Biochemist: The target is the molybdopterin synthase catalytic subunit: MIDNWLREIKENPQSKSAGMILIHNGIVRETSKDGKPVKGMKLSYDAKKLNEIIHDIKTKQGIVDVRVWINEGELKVGDDIMIVLVAGRLRTDVFPALQELVGKIKNEVVNEEEIF

The starting antibody Fv, numbered sequentially along each chain, is: VH: EVQLQESGPSLVKPSQTLSLTCSVTGDVYGIVIWSWIRKFPGNKLEYMGYITNSGSAYYHPSLKSRISITRDTSKNQYYLQLNSVTTEDTATYYCASFLGEVWGAGTTVTVSS VL: DIVLTQSPATLSVTPGDSVSLSCRASQSVKNSLHWYQQKSHESPRLLIKYASRLASGIPSRFSGSGSGTDFTLSINSVETEDFGMYFCQQDDKDHVTFGGGTKLEIK

The two are predicted to dock like this:
């Protein structure tokens, strides 16, 4: 998935203004934030909220492309939770956009239910 | 940019299954929900249902017993199946993004013996 | 089901007139109410999302207002390309519904 996304962006003439591609790949850890053993995760997401957030990020200055995939279902330790990509003109455009996008996804879009 | 194009039969007999394909080209990754909508004679719209990027599908309750929306991610194609059609299913069928930010041109399907 | 009642069913106007189209929901849909235009032989076109947010590429003469159960689409100084059908749509509940439409026609 990631390799295909990178190839598609680099081969797309309409993406020639991109000077940076930044990727967040969330994965299921073997322990929770407080150190308890994790067996897996039940993941769902609000696709309507995600649609709105992606559109808003795509309209920001210097943003060329935005890609999001969320691994809905029951996940095992080591499985991908999500892959989030932002391509854009400059580092100063892309870093804040990815940080905002991932933050909103985690706070407003996904429901992560760890299984102990 | 994203472009959508519907394809399938223009005539289906009563009791048969209507099968339509939505082919998507361009920047498909900015769109996370794919919808089927139809327009009846008399200018009434019905939101038939949608499918998410992860393959979760939602259907209008009146269609739930006979509708299926699926996808093939390798082909960037989305499919509508509507079982046991009647003449009341005669309509123009559209694929679109969730809020209709982008629409296909539509395909007219007539259900007639 | 959420029933969306649009009024009037038909509105006949002269270009340059300002008009308002009504959409009433049978129960609250909060701000999850959207407006579409459809001209003859064309696909629908999103005008307003979330009651009042102008969609990309839509002229500023279009505006939306309301929340809960009562919503209004306003067109300031109707132009000849504005004639056609107008639909409201809600997605607050599990299933999406459309209103019956308002036909905007030349007087």
């Amino acid at each position: 998935m990631i390799d295909n996304w990178l190839r598609e962006i680099k081969e797309n003439p309409q993406s020639k203004s991109a000077g940076m591609i930044l990727i967040h790949n969330g994965i299921v850890r073997e322990t929770s934030k407080d150190g308890k053993p994790v067996k897996g995760m039940k993941l769902s997401y609000d696709a309507k909220k995600l649609n709105e957030i992606i559109h808003d990020i795509k309209t920001k200055q210097g943003i060329v492309d935005v890609r999001v995939w969320i691994n809905e279902g029951e996940l095992k330790v080591g499985d991908d939770i999500m892959i989030v990509l932002v391509a854009g003109r400059l580092r100063t455009d892309v870093f804040p956009a990815l940080q905002e996008l991932v933050g909103k996804i985690k706070n407003e879009v996904v429901n992560e239910e760890e299984i102990f | 940019e994203v472009q959508l194009q519907e394809s399938g039969p223009s005539l289906v007999k009563p009791s048969q299954t209507l099968s339509l394909t939505c082919s998507v080209t361009g920047d498909v990754y900015g769109i996370v929900i794919w919808s089927w909508i139809r327009k009846f004679p008399g200018n009434k719209l019905e939101y038939m249902g949608y499918i998410t990027n992860s393959g979760s599908a939602y259907y209008h309750p009146s269609l739930k017993s006979r509708i299926s929306i699926t996808r093939d991610t390798s082909k960037n194609q989305y499919y509508l199946q509507l079982n046991s059609v009647t003449t009341e299913d005669t309509a123009t069928y559209y694929c679109a993004s969730f809020l209709g930010e982008v629409w296909g041109a539509g395909t007219t399907v007539t259900v007639s013996s | 089901d959420i029933v969306l009642t649009q009024s009037p069913a038909t509105l006949s106007v002269t270009p340059g007139d300002s008009v308002s189209l009504s959409c009433r929901a049978s129960q609250s849909v909060k701000n999850s109410l959207h407006w579409y235009q459809q001209k003859s032989h064309e696909s629908p076109r999103l005008l307003i999302k979330y009651a009042s947010r102008l969609a990309s590429g839509i002229p500023s003469r279009f505006s939306g207002s309301g929340s809960g159960t009562d919503f209004t689409l306003s067109i300031n100084s109707v132009e000849t390309e504005d004639f056609g059908m107008y639909f409201c749509q809600q997605d607050d509940k599990d299933h999406v519904t459309f209103g019956g439409g308002t036909k905007l026609e030349i007087k």

Structural biologist: Every structure, and every gain, loss or lack of change, is a computed estimate rather than a measurement.

Biochemist: VH Y29, in CDR-H1, rests against target W5, E8 and R67. What does Y29K do?

Structural biologist: Predicted affinity is lower, and the complex cannot be placed reliably. Losing the ring, or bringing a positive charge near R67, may be responsible.

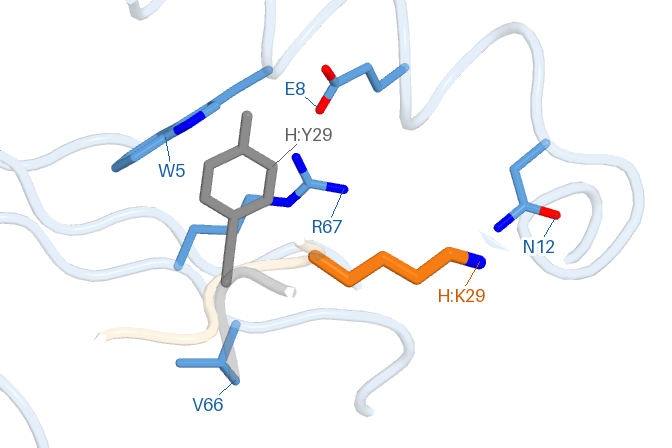
VH Y29K near target W5, E8 and R67, with the old side chain gray, the new one orange and the target blue. Throughout, dashed lines are the polar contacts of just the one model drawn; the text follows the consensus of the predictions, so the two can differ.

Biochemist: And VH Y29F, at the same site?

Structural biologist: It is predicted to be deleterious, again with an uncertain pose. Only the hydroxyl is removed, which suggests that a polar group matters here.

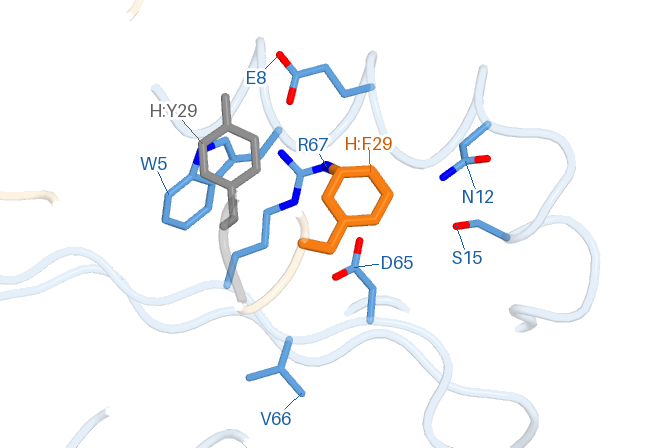
VH Y29F near target W5, E8 and R67.

Biochemist: Next is VH N53F + VH S56R + VL D91A. N53 grazes target Y45 and V68, S56 hydrogen-bonds to E72, and D91 lies against K48 with a backbone hydrogen bond.

Structural biologist: Predicted binding is improved, so this variant becomes the reference. F53 nestles against target Y45, L50, V68 and W69, R56 forms a salt bridge with E72, and A91 keeps the backbone bond. Covering a hydrophobic patch and pairing charges both plausibly help, but no single swap can be credited.

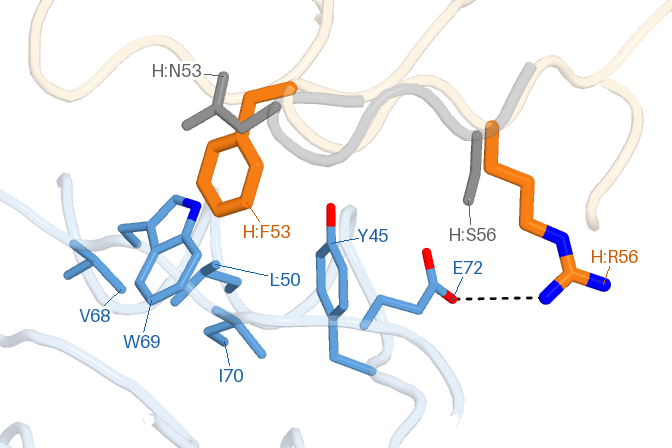
VH N53F + S56R near target Y45, L50, V68, W69 and E72.

Biochemist: What about VH T52P, where the CDR-H2 threonine touches target A47?

Structural biologist: Predicted affinity is far lower, and no dependable pose emerges. Proline lacks the hydroxyl and constrains the backbone, so it may distort the loop.

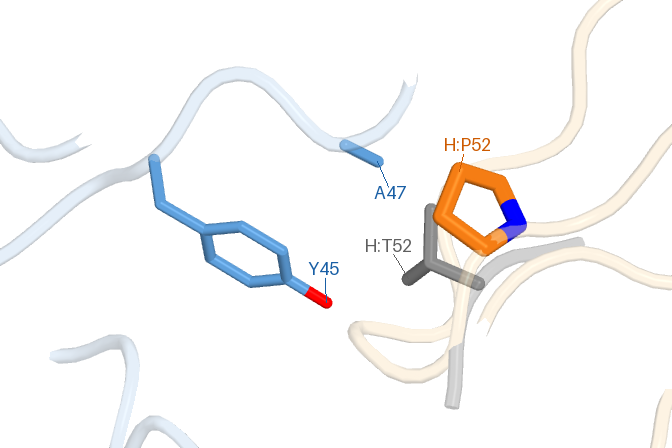
VH T52P near target Y45 and A47.

Biochemist: VH F98, in CDR-H3, leans on target K48. How does F98D fare?

Structural biologist: The swap is predicted to be deleterious. D98 touches target N51 and forms no salt bridge with K48. The ring probably covers the lysine's hydrocarbon stem in a way that aspartate cannot.

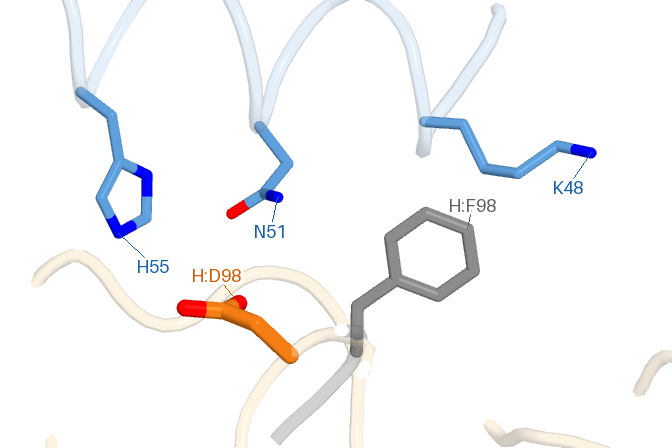
VH F98D near target K48, N51 and H55.

Biochemist: Then VH Y29H. In the reference, Y29 contacts target W5, E8 and R67, hydrogen-bonds to E8, and makes a backbone bond with K58.

Structural biologist: This is predicted to be beneficial and is carried forward. H29 still lies against W5 and R67, and hydrogen-bonds to both E8 and R67. A compact, polar ring seems to suit this mixed-charge site, consistent with the lysine and phenylalanine results.

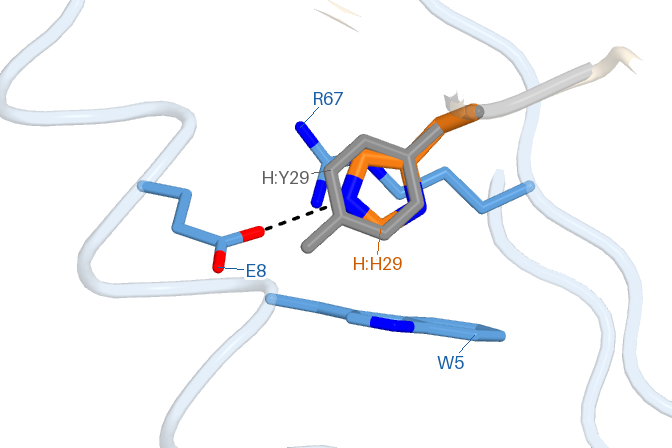
VH Y29H near target W5, E8 and R67.

Biochemist: VH S54 touches target Y45 and hydrogen-bonds to it and to E72. What happens with S54N?

Structural biologist: Predicted binding is reduced. N54 keeps those contacts, but VH T52 loses its hydrogen bond to Y45, and VH F98 its contact with N51. The larger side chain may nudge its neighbors, though the contacts give no firm explanation.

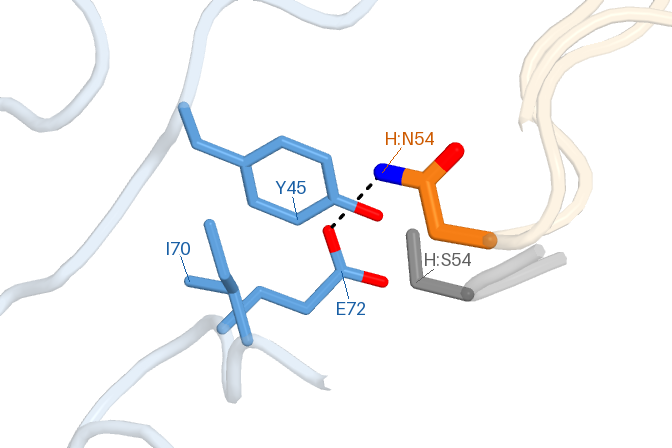
VH S54N near target Y45, I70 and E72.

Biochemist: And VH H29E, replacing the ring that bonds to target E8 and R67?

Structural biologist: That is predicted to be strongly deleterious, leaving the binding mode uncertain. Glutamate has no ring to set against W5, and target E8 and D65 may repel it.

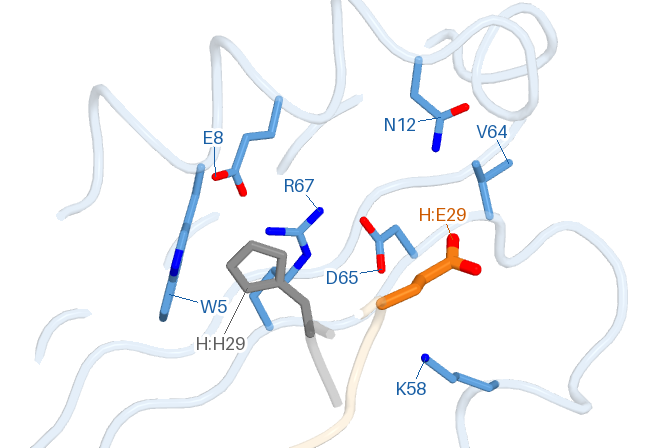
VH H29E near target W5, E8, D65 and R67.

Biochemist: VH T52 hydrogen-bonds to target Y45 and touches A47. What of T52F?

Structural biologist: Predicted affinity is much lower, with no trustworthy model of the complex. Together with proline, this suggests that the position needs a small side chain with a hydroxyl.

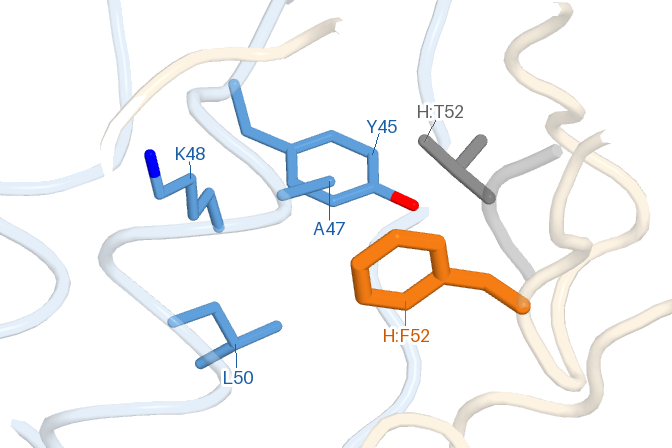
VH T52F near target Y45, A47, K48 and L50.

Biochemist: How about VH R56Y, at the salt bridge to target E72?

Structural biologist: Predicted binding is sharply reduced, and the pose is unresolved. Tyrosine cannot pair charges with E72. Since the starting serine allows a defined pose, the ring's bulk may also matter.

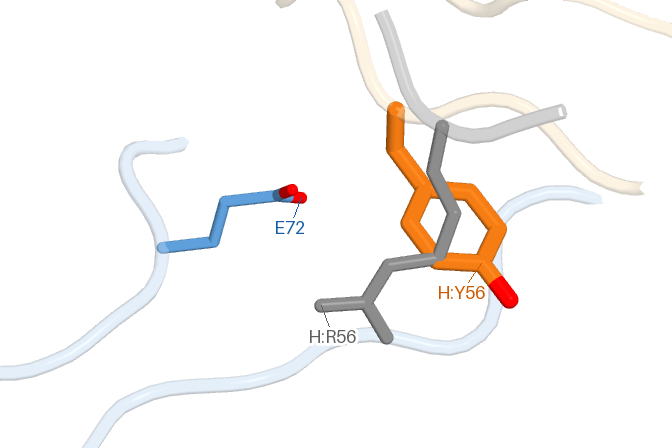
VH R56Y near target E72.

Biochemist: VH L99 has no lasting contact with the target. Does L99S change anything?

Structural biologist: Predicted affinity is lower. S99 gains a hydrogen bond to target N51, but VH F98 loses touch with N51, VL R53 loses its salt bridge to E52, and VL A91 its backbone bond to K48. The leucine may support the surrounding loops.

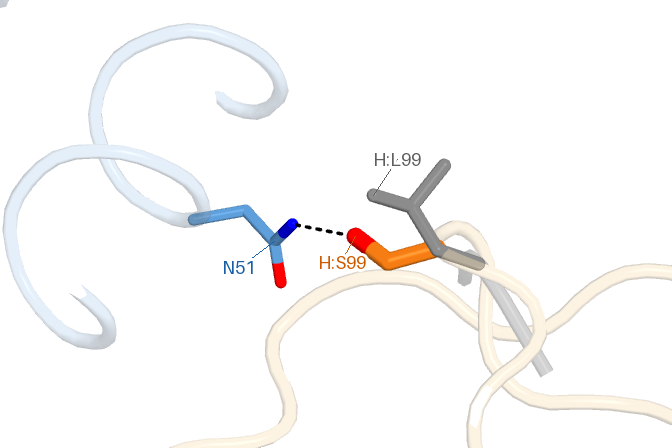
VH L99S near target N51.

Biochemist: Now VH G30R + T52F + F53Y. G30 skims target I54, K58 and V66, T52 meets Y45 and A47, and F53 lies against Y45, L50, V68 and I70.

Structural biologist: The combination is predicted to be strongly deleterious and has no reliable placement. T52F alone has a similar effect and could account for it, so the other swaps cannot be judged.

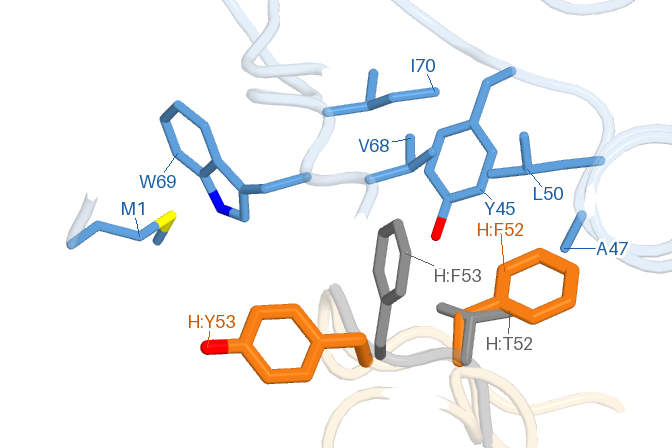
VH T52F + F53Y laid onto the reference pose, near target Y45, A47, L50, V68 and I70.

Biochemist: VH E101, in CDR-H3, only brushes target N51. What does E101Y give?

Structural biologist: Predicted affinity is higher, making this the new reference. Y101 lies along target E52 and H55 and hydrogen-bonds to E52. VH V32 and I33 gain backbone bonds to N51 and VH D27 a salt bridge to K58, although VH H29 loses its bond to E8. Tyrosine likely covers more of the helix while removing a negative charge near E52.

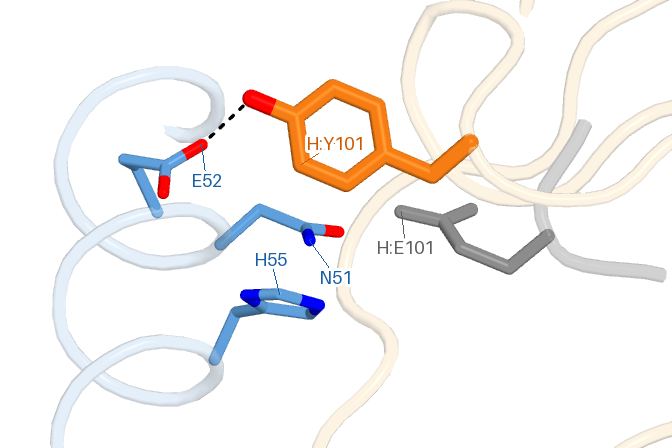
VH E101Y near target N51, E52 and H55.

Biochemist: And VL N31D, in CDR-L1, where the asparagine makes no persistent target contact?

Structural biologist: It is predicted to be neutral, so the reference stays. D31 makes no persistent contact either, and is presumably too distant for its charge to matter.

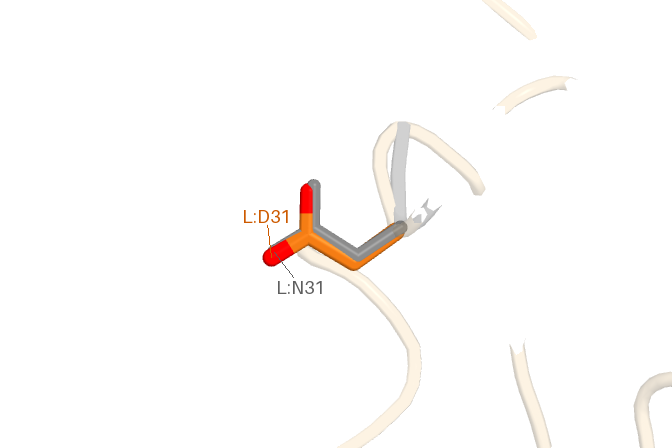
VL N31D, with no target residue close enough to be drawn.

Biochemist: VL V96, in CDR-L3, just reaches target K48. What about V96E?

Structural biologist: Predicted binding is improved, and the swap is kept. E96 forms a salt bridge with K48, VH Y50 now touches that lysine, and VL Y50 hydrogen-bonds to target E52. VL K49 loses its bonds to target E52, H55 and D56, but pairing the charge of K48 apparently outweighs this.

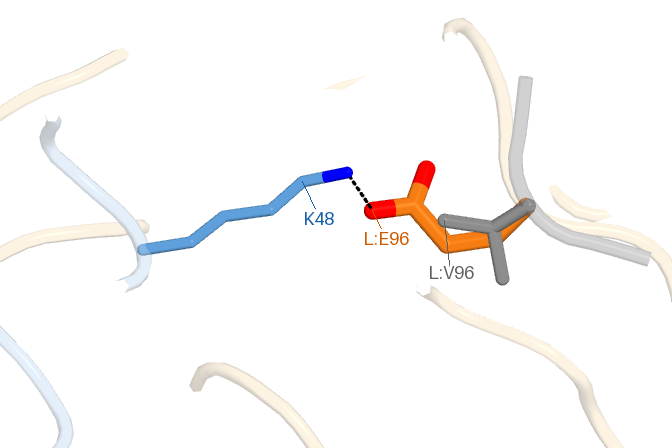
VL V96E near target K48.

Biochemist: Which design is best overall?

Structural biologist: The one carrying VH Y29H + N53F + S56R + E101Y and VL D91A + V96E. Its predicted affinity is far higher than at the start, and its interface is modelled with confidence. Its sequence is: VH: EVQLQESGPSLVKPSQTLSLTCSVTGDVHGIVIWSWIRKFPGNKLEYMGYITFSGRAYYHPSLKSRISITRDTSKNQYYLQLNSVTTEDTATYYCASFLGYVWGAGTTVTVSS VL: DIVLTQSPATLSVTPGDSVSLSCRASQSVKNSLHWYQQKSHESPRLLIKYASRLASGIPSRFSGSGSGTDFTLSINSVETEDFGMYFCQQADKDHETFGGGTKLEIK

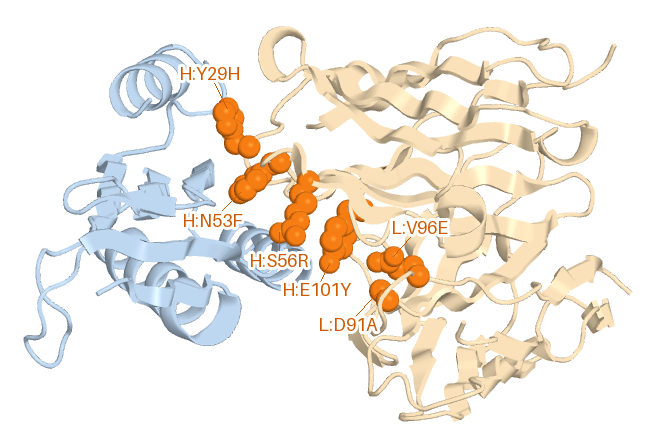
The final complex, target pale blue and binder pale orange, with side chains that differ from the start as orange spheres.

Biochemist: So what does this target want from a binder?

Structural biologist: The predictions favor close coverage of the target helix from A47 to K58. Target K48 suits a ring along its stem, from VH F98, and an acid at its tip, from VL E96. Target E52 and H55 suit tyrosine at VH 101, while N51 bonds to the backbone of VH V32 and I33. Salt bridges join VL R53 to target D56 and VH D27 to target K58.

Beside the helix, the predictions favor small hydroxyl side chains at VH 52 and 54 against target Y45, and a polar ring, preferably histidine, at VH 29 against target R67. VH F53 on target Y45 and L50, and VH R56 paired with E72, also fit, though their gain is seen only jointly with VL D91A.

They disfavor lysine, glutamate or phenylalanine at VH 29, proline or phenylalanine at VH 52, asparagine at VH 54, tyrosine at VH 56, aspartate at VH 98 and serine at VH 99, where a new hydrogen bond comes at the expense of other contacts.